The surface this nanobody covers on bacterial 6-carboxy-5,6,7,8-tetrahydropterin synthase runs from the end of a helix into the loop that follows it, and takes in parts of the neighbouring strands and both ends of the chain. It mixes small hydrophobic side chains and exposed backbone with several charged residues.

The target sequence: MPRTATIDLFKESMKFSAGHFTIFSATERENLHGHNFTLRVRITGVVDDNGMLFDYRATKRRLIALCAAWNETLLLPERSPHLRLDTSDPAEVRARFGDELLRFLPRDVTLLPVVNVTLEELSRLIGERLAVDPEVGGDPTILAMVVEVASGPGQRIAWRWSRAGEGP

The starting nanobody: QVQLQESGGGLVQAGGSLRLSCAASGSIPGIILMGWYRQAPGKLRELVAAINTRGKTYYADSVKGRFTISRDNAKNTVYLQMNSLKAEDTAVYYCNALYPEDDGAKQYWGQGTQVTVSS

Predicted structure:
Amino acid sequence: MPRTATIDLFKESMKFSAGHFTIFSATERENLHGHNFTLRVRITGVVDDNGMLFDYRATKRRLIALCAAWNETLLLPERSPHLRLDTSDPAEVRARFGDELLRFLPRDVTLLPVVNVTLEELSRLIGERLAVDPEVGGDPTILAMVVEVASGPGQRIAWRWSRAGEGP
Amino acid sequence: QVQLQESGGGLVQAGGSLRLSCAASGSIPGIILMGWYRQAPGKLRELVAAINTRGKTYYADSVKGRFTISRDNAKNTVYLQMNSLKAEDTAVYYCNALYPEDDGAKQYWGQGTQVTVSS
């Protein structure tokens, strides 16, 4: 067995305060509200002959930057079948839910390629971005990772990935 | 957009050697990692070896010191040199390539090549 270790990336700066609403159907959604989201990423890899894991400093910086980009914005789902987004006017983002129209300044909105802004989709989206990152998914010594997003104490969703991902 | 073609499998006596090849075609150069998995009957598929574009490698403990992965970037081909083969190396070997898509990673798989080690 190769010697392995897990780095737990859970920094105070890995957080974002963001607005959202969950969409349940063509006719039902939450009112717009916000959470103080937190991000925790655990990465398991091979410890080299010099006793070192991969260089996780760049990965940490990119996760902090991702959180900063989402911080203080409204997260809207680009792939929802129930929310029509219109960005043709550069002065505003319009979102239609049935007969309801929501209008926002572009600087206040982050559009995400998700079907719904949920912990499940946020953790998946972040995890999949790490899986294609040349410094993470492209590093053959990284064997597994867990991406957790929480919307407050007591609620968190984990997205799990392993390089041997076809197994059990 | 990526096609993988394995070759080099076959029957060999224990202690012998084989060299597997996997040629990638299609949307090159986007591939960020290539490697070999294997699956024996009734067992789970396992990662055997992998190599990225900068030459960094991984080997499963069961093959370390006996197998060598290498990459010819000009041909977009990876090789698995398998030495000192044992009966437990008998499996179908699958080439795998990791290719980034819009918002996720896509794995591409070859059809597999049988390696049988007789003891």
């Amino acid at each position: 067995m190769p010697r392995t270790a897990t780095i737990d990336l859970f920094k105070e700066s890995m957080k974002f305060s963001a607005g959202h609403f969950t969409i349940f159907s063509a006719t039902e959604r939450e009112n717009l509200h916000g959470h103080n989201f937190t991000l925790r990423v655990r990465i398991t890899g091979v410890v080299d002959d010099n006793g070192m894991l991969f260089d996780y400093r760049a990965t940490k910086r990119r996760l902090i930057a991702l959180c900063a980009a989402w911080n203080e914005t409204l997260l809207l789902p680009e792939r929802s079948p129930h929310l029509r987004l219109d960005t043709s006017d550069p002065a505003e983002v319009r979102a239609r839910f049935g007969d309801e129209l929501l209008r926002f300044l572009p600087r206040d909105v982050t559009l995400l390629p998700v079907v719904n802004v949920t912990l499940e989709e946020l953790s998946r989206l972040i995890g999949e971005r790490l899986a294609v990152d040349p410094e993470v998914g492209g590093d053959p010594t990284i064997l597994a990772m867990v991406v957790e997003v929480a919307s407050g104490p007591g609620q968190r969703i984990a997205w799990r990935w392993s390089r041997a991902g076809e197994g059990p | 957009q990526v096609q993988l073609q394995e070759s080099g499998g076959g029957l060999v006596q224990a202690g012998g050697s084989l060299r597997l090849s996997c040629a990638a075609s299609g949307s090159i150069p986007g591939i960020i990692l290539m490697g070999w998995y294997r699956q024996a009957p009734g067992k789970l598929r396992e990662l055997v070896a992998a190599i990225n574009t900068r030459g960094k490698t991984y080997y499963a403990d069961s093959v370390k010191g006996r197998f060598t992965i290498s990459r010819d970037n000009a041909k977009n081909t990876v090789y698995l040199q398998m030495n000192s083969l044992k009966a437990e190396d008998t499996a179908v070997y699958y080439c795998n390539a990791l290719y980034p898509e819009d918002d996720g990673a896509k794995q591409y798989w070859g059809q597999g090549t049988q390696v049988t080690v007789s003891s």

Residues are numbered sequentially along each chain, not by an antibody scheme. All structures and binding effects here, however plausible, are computed predictions rather than measurements. Each mutant is built from, and compared with, the best design so far, which we call the parent sequence.

## Mutant 1: position 58

The mutation is Y to H at position 58, in CDR2, where the tyrosine rests against the target's V46, P140 and L143. Predicted affinity is lower. Histidine keeps P140 and picks up T141 but no longer reaches V46 or L143, so the smaller ring probably gives up hydrophobic contact without enough in return.

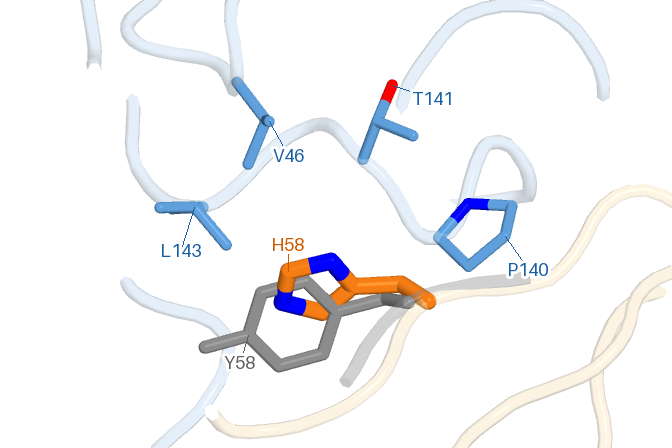
Y to H at position 58 near the target's V46, P140, T141 and L143, with the old side chain in gray, the new one in orange and target residues in blue. Here and below, any dashes link polar atoms that lie close in one sampled model; the text counts only contacts that most of the models share.

## Mutant 2: positions 50 and 98

This mutant combines A to S at position 50 with L to I at position 98. The alanine only grazes the target's P140, while the leucine lies against its G137. The pair comes out behind in the prediction. Serine stays marginal, and isoleucine merely brushes the target's A131, G137 and R163. Looser packing at 98 may be the cost, though the two effects cannot be separated.

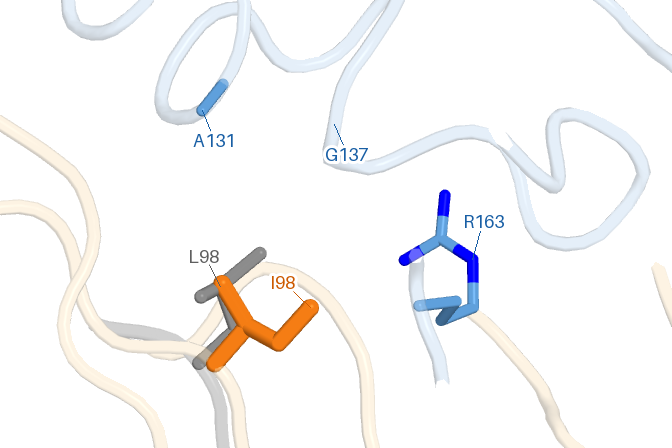
L to I at position 98, with the target's A131, G137 and R163.

## Mutant 3: position 33

In CDR1, L33 sits against the target's P140 and R163. Changing L to Y at position 33 is predicted to destabilize the complex severely. The mutant cannot be placed reliably on the target, which suggests that a rigid aromatic ring is too much for the space beside this loop.

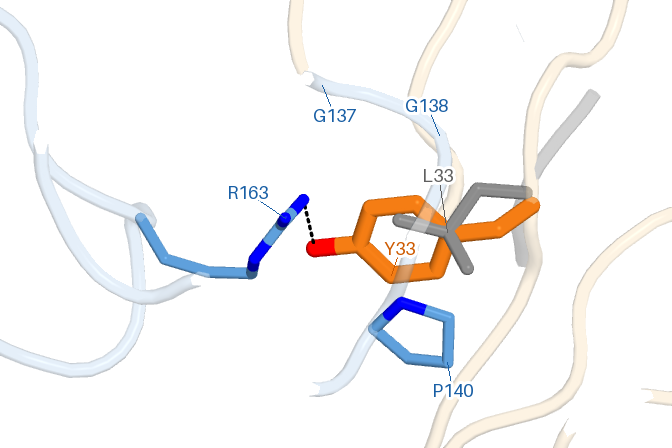
L to Y at position 33, with the target's G137, G138, P140 and R163.

## Mutant 4: position 107

Next is Q to N at position 107, in CDR3, where the glutamine makes only glancing contact with the target's E166. The mutant comes out ahead in the prediction and becomes the parent sequence. Asparagine lies against the target's A164, as the nanobody's Y37 and W109 now do too. The shorter side chain may let the target's tail settle closer to the framework.

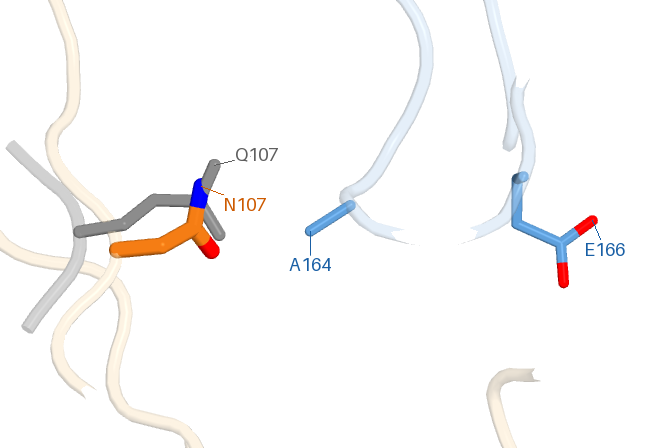
Q to N at position 107, with the target's A164 and E166.

## Mutant 5: position 56

The nanobody's K56 lies along the target's D139, P140 and T141 and forms a salt bridge with D139. With K to F at position 56, predicted affinity is far lower, and no dependable binding pose emerges. Phenylalanine is hydrophobic, but it has neither the positive charge nor the flexibility that presumably suit lysine to this acidic spot.

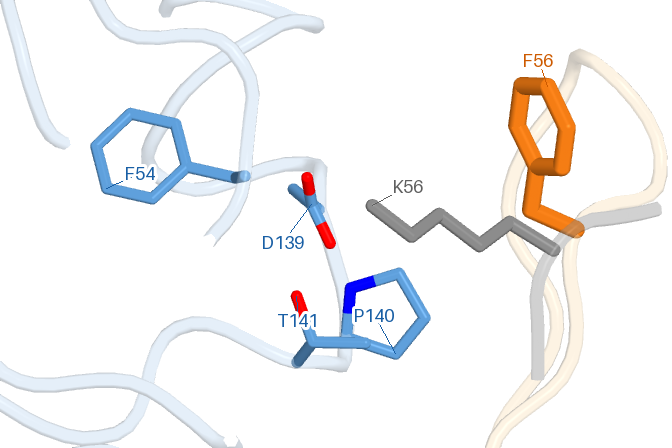
K to F at position 56, with the target's F54, D139, P140 and T141.

## Mutant 6: position 33

Here the mutation is L to G at position 33, removing the side chain that meets the target's P140 and R163. This is predicted to destabilize the complex. Glycine holds no consistent contact with the target, so the position appears to need some hydrophobic bulk. The added backbone flexibility may also hurt.

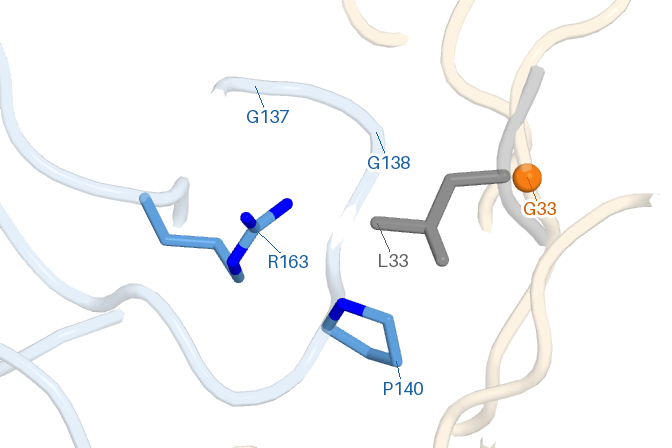
L to G at position 33, with the target's G137, G138, P140 and R163.

## Mutant 7: position 104

G104, in CDR3, just brushes E128 and V132 on the target's helix. After G to P at position 104, predicted affinity is essentially unchanged, and the parent sequence stays. Proline makes no lasting contact of its own, and gains and losses elsewhere seem to cancel. The loop evidently tolerates a stiffer backbone here.

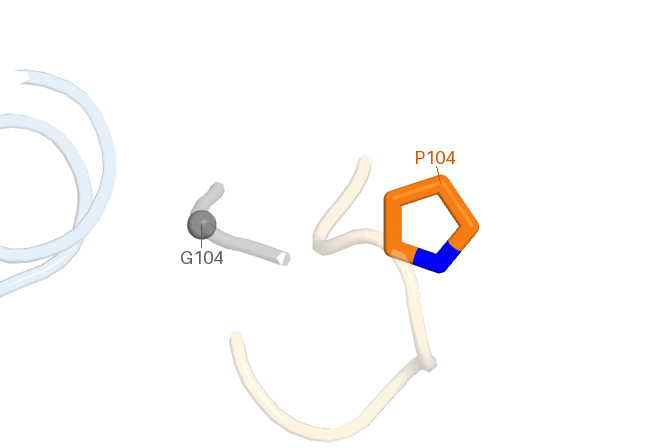
G to P at position 104, with the old binder laid onto the new pose and no target residue near enough to draw.

## Mutant 8: positions 58 and 105

Y to N at position 58 comes with A to P at position 105. In the parent sequence, the tyrosine touches the target's V46 and P140, and the alanine its A131. Together the mutations are predicted to stabilize the complex, and both carry forward.

Asparagine hydrogen-bonds to the backbone of the target's P140 and nestles against P140 and T141, while proline covers both A131 and V132. That hydrogen bond, which histidine did not make, could repay the loss of the ring. Proline could also help by stiffening CDR3, and neither mutation can claim the gain alone.

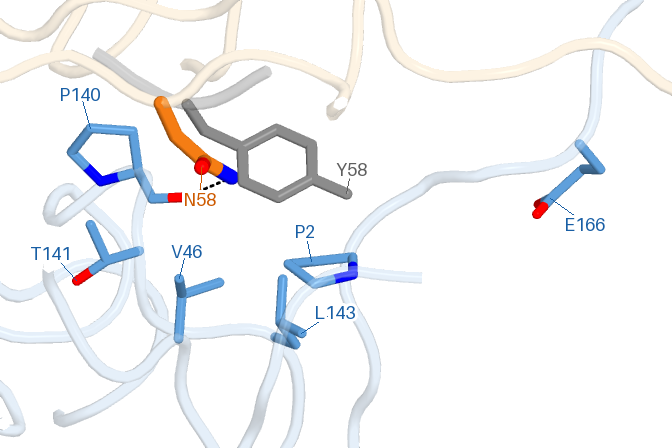
Y to N at position 58, with target residues including V46, P140, T141 and L143.

## Mutant 9: positions 33, 104 and 105

The mutations are L to W at position 33, G to A at position 104 and P to K at position 105. L33 contacts the target's G138, P140 and R163, G104 skims the helix, and P105 covers the target's A131 and V132. The mutant falls far behind in the prediction, with no trustworthy pose. Tryptophan is a natural suspect, given the result for tyrosine at 33, but losing the proline may contribute.

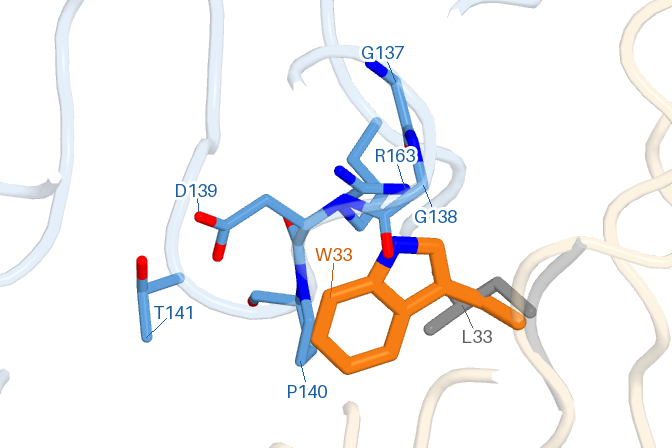
L to W at position 33, with the mutant laid onto the parent's pose near the target's G138, P140 and R163.

## Mutant 10: positions 33, 52 and 100

This mutant has L to Y at position 33, N to Y at position 52 and P to A at position 100. L33 and N52 both touch the target's P140, N52 hydrogen-bonds to the backbone of its G138, and P100 leans on its V132. Predicted affinity drops sharply, and the nanobody's placement becomes uncertain. Tyrosine at 33 was enough to do this alone, so we learn little about the other two mutations.

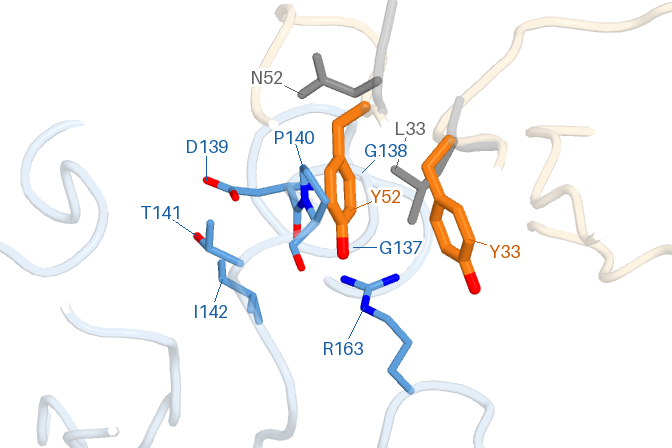
N to Y at position 52 and L to Y at position 33, with the mutant laid onto the parent's pose near the target's G138, D139, P140 and R163.

## Mutant 11: position 104

G to D at position 104 puts a charge where glycine hardly meets the target's E128 and V132. The prediction places this mutant behind the parent sequence. Aspartate ends up close to E128, and repulsion between the two acids probably outweighs the new contacts made by the nanobody's D61 and P105.

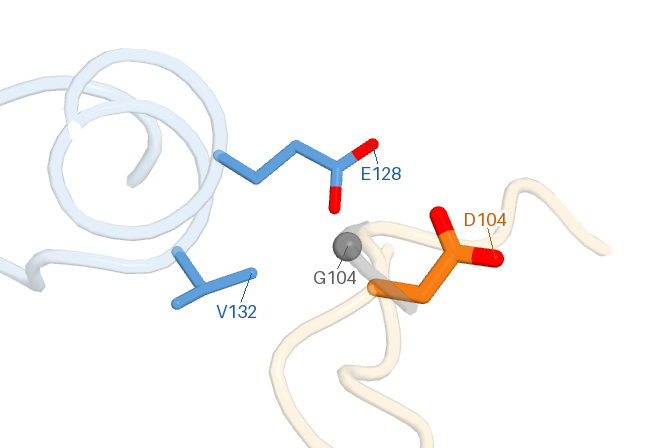
G to D at position 104, with the target's E128 and V132.

## Mutant 12: position 104

The same glycine, at the fringe of the target's E128 and V132, now changes from G to R at position 104. Predicted affinity is higher, making this the new parent sequence. Arginine lies against E128 and forms a salt bridge with it, apparently worth more than the cost of approaching the target's positive R79 and R124. With proline neutral and aspartate unfavorable, charge is the likeliest explanation.

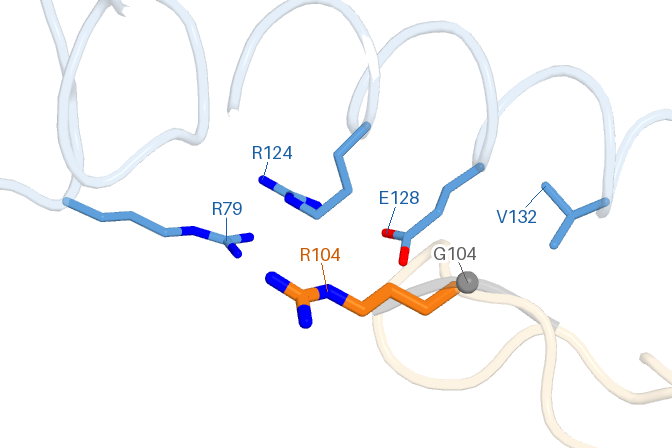
G to R at position 104, with the target's R79, R124, E128 and V132.

## Mutant 13: positions 33, 104 and 105

Here we have L to K at position 33, R to D at position 104 and P to T at position 105. The leucine touches the target's P140 and R163, the arginine pairs with its E128, and the proline spans its E128, A131 and V132. The combination is predicted to destabilize the complex greatly, and yields no credible pose. Aspartate likely turns attraction to E128 into repulsion, while lysine would bring a positive charge near R163. Their shares of the damage, and threonine's, are unknown.

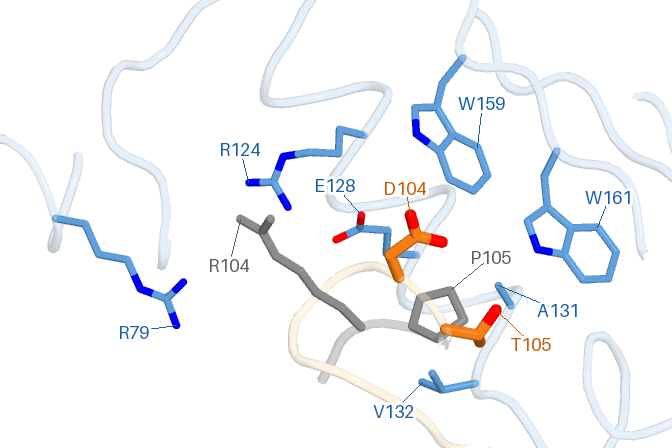
R to D at position 104 and P to T at position 105, with the mutant laid onto the parent's pose near the target's R124, E128, A131 and V132.

## Mutant 14: positions 32, 33 and 105

I to R at position 32 joins L to F at position 33 and P to R at position 105. I32 rests on the target's V132 and G138, L33 on its P140 and R163, and P105 on its helix. This mutant comes out far behind in the prediction and has no well-defined pose. Another ring at 33 and two charges at largely hydrophobic contacts are all plausible causes.

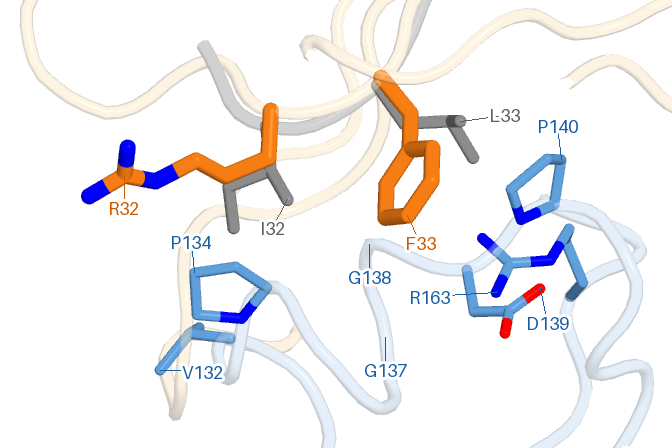
I to R at position 32 and L to F at position 33, with the mutant laid onto the parent's pose near the target's V132, G138, P140 and R163.

## Mutant 15: positions 57, 98 and 107

The changes are T to I at position 57, L to T at position 98 and N to Y at position 107. T57 grazes the target's P140 and T141, L98 grazes its A131, G137 and R163, and N107 has no persistent contact in the current parent sequence. Predicted affinity is lower.

Tyrosine hydrogen-bonds to the target's W161 and touches E166, but the nanobody's R45 loses its hold on the target's G165 and E166, meeting P168 instead. Threonine at 98 falls out of contact, and isoleucine at 57 stays peripheral. The losses may simply exceed the gains.

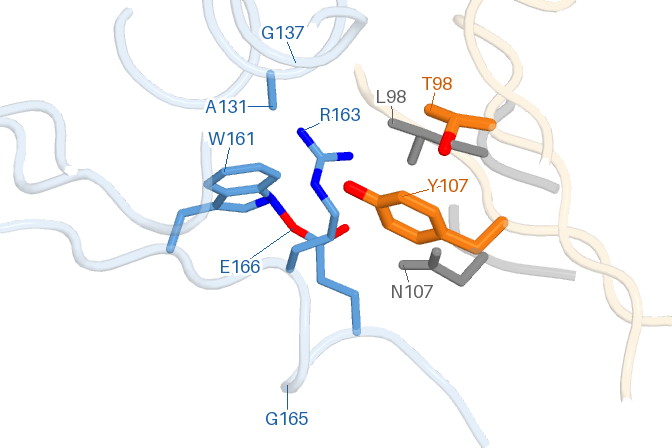
N to Y at position 107 and L to T at position 98, with target residues including G137, W161, R163 and E166.

## Mutant 16: position 105

P to Y at position 105 replaces the proline lying on the target's E128, A131 and V132. The mutation is predicted to destabilize the complex. Tyrosine keeps those partners and adds packing and a hydrogen bond with the target's W161, so contacts do not explain the result. Perhaps proline matters for the shape of CDR3.

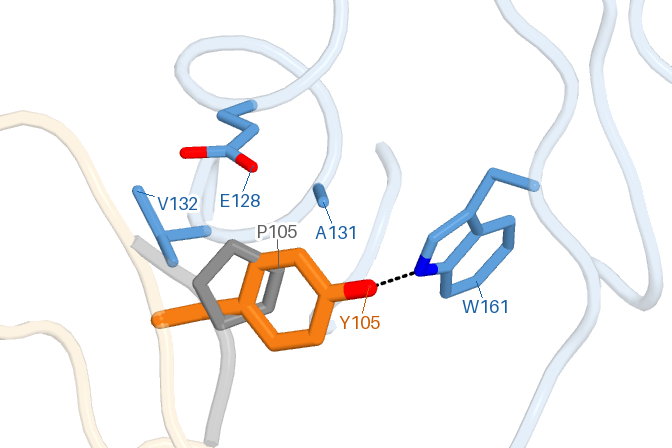
P to Y at position 105, with the target's E128, A131, V132 and W161.

## Mutant 17: position 32

The nanobody's I32 sits against the target's V132 and G138. With I to K at position 32, the mutant comes out behind in the prediction. Lysine only skims the same residues, suggesting that a flexible, charged chain is a poor substitute for a branched hydrophobic one here.

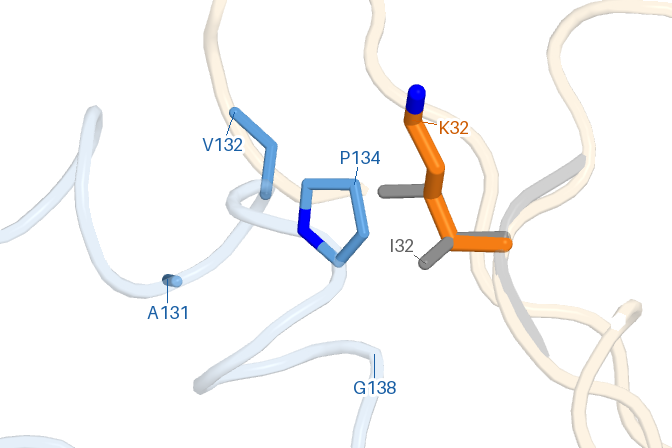
I to K at position 32, with the target's A131, V132, P134 and G138.

## Mutant 18: positions 28, 33 and 100

This mutant carries I to T at position 28, L to V at position 33 and P to R at position 100. I28 has no regular contact with the target, L33 touches its P140 and R163, and P100 its V132. The set is predicted to stabilize the complex, and all three mutations are kept.

Threonine remains off the interface, valine sits against the target's G138, and arginine preserves the V132 contact. Valine may supply enough bulk without crowding the loop, but the contacts give no clear reason for the gain and no mutation is isolated.

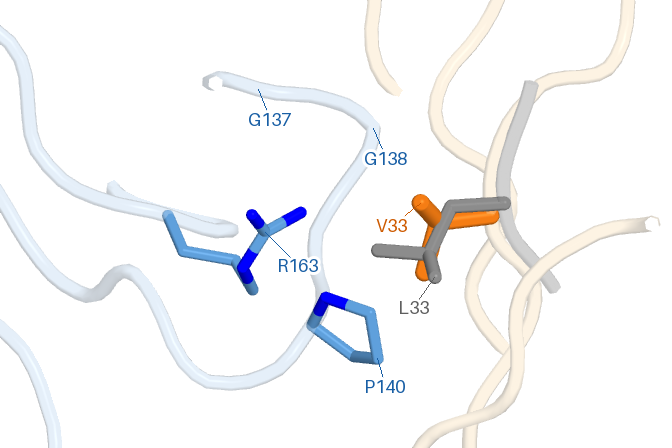
L to V at position 33, with the target's G137, G138, P140 and R163.

## What the predictions favor

Mutant 18 is the best design overall, with a confidently modelled interface and much higher predicted affinity than the start. Relative to that start, it carries T28, V33, N58, R100, R104, P105 and N107.

The final sequence: QVQLQESGGGLVQAGGSLRLSCAASGSTPGIIVMGWYRQAPGKLRELVAAINTRGKTNYADSVKGRFTISRDNAKNTVYLQMNSLKAEDTAVYYCNALYREDDRPKNYWGQGTQVTVSS

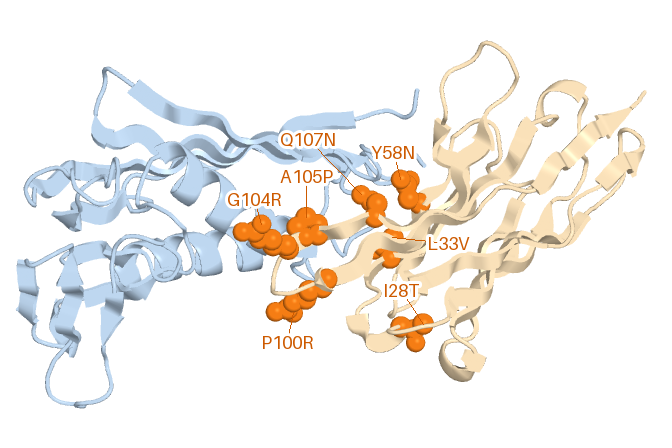
The whole final complex, with the target in pale blue, the binder in pale orange and side chains that differ from the start as orange spheres.

On the target's helix, the predictions favor a positive side chain at binder position 104 to pair with E128, and compact hydrophobic ones, such as I32 and P105, over A131 and V132.

Along the target's loop, they favor a modest aliphatic residue at binder position 33 and a lysine at 56 facing D139. The best design also has N52 and N58 hydrogen-bonding to the backbone of the target's G138 and P140, and R54 pairing with the target's E135. The target's tail lies against the framework residues Y37, R45, Y94 and W109, and the shorter asparagine is preferred to glutamine nearby at binder position 107.

The binder substitutions to avoid, according to these predictions, are an aromatic ring or glycine at 33, lysine at 32, phenylalanine at 56, histidine at 58, an acid at 104 and tyrosine at 105. This surface seems to reward matched charges and snug, modest side chains more than added bulk.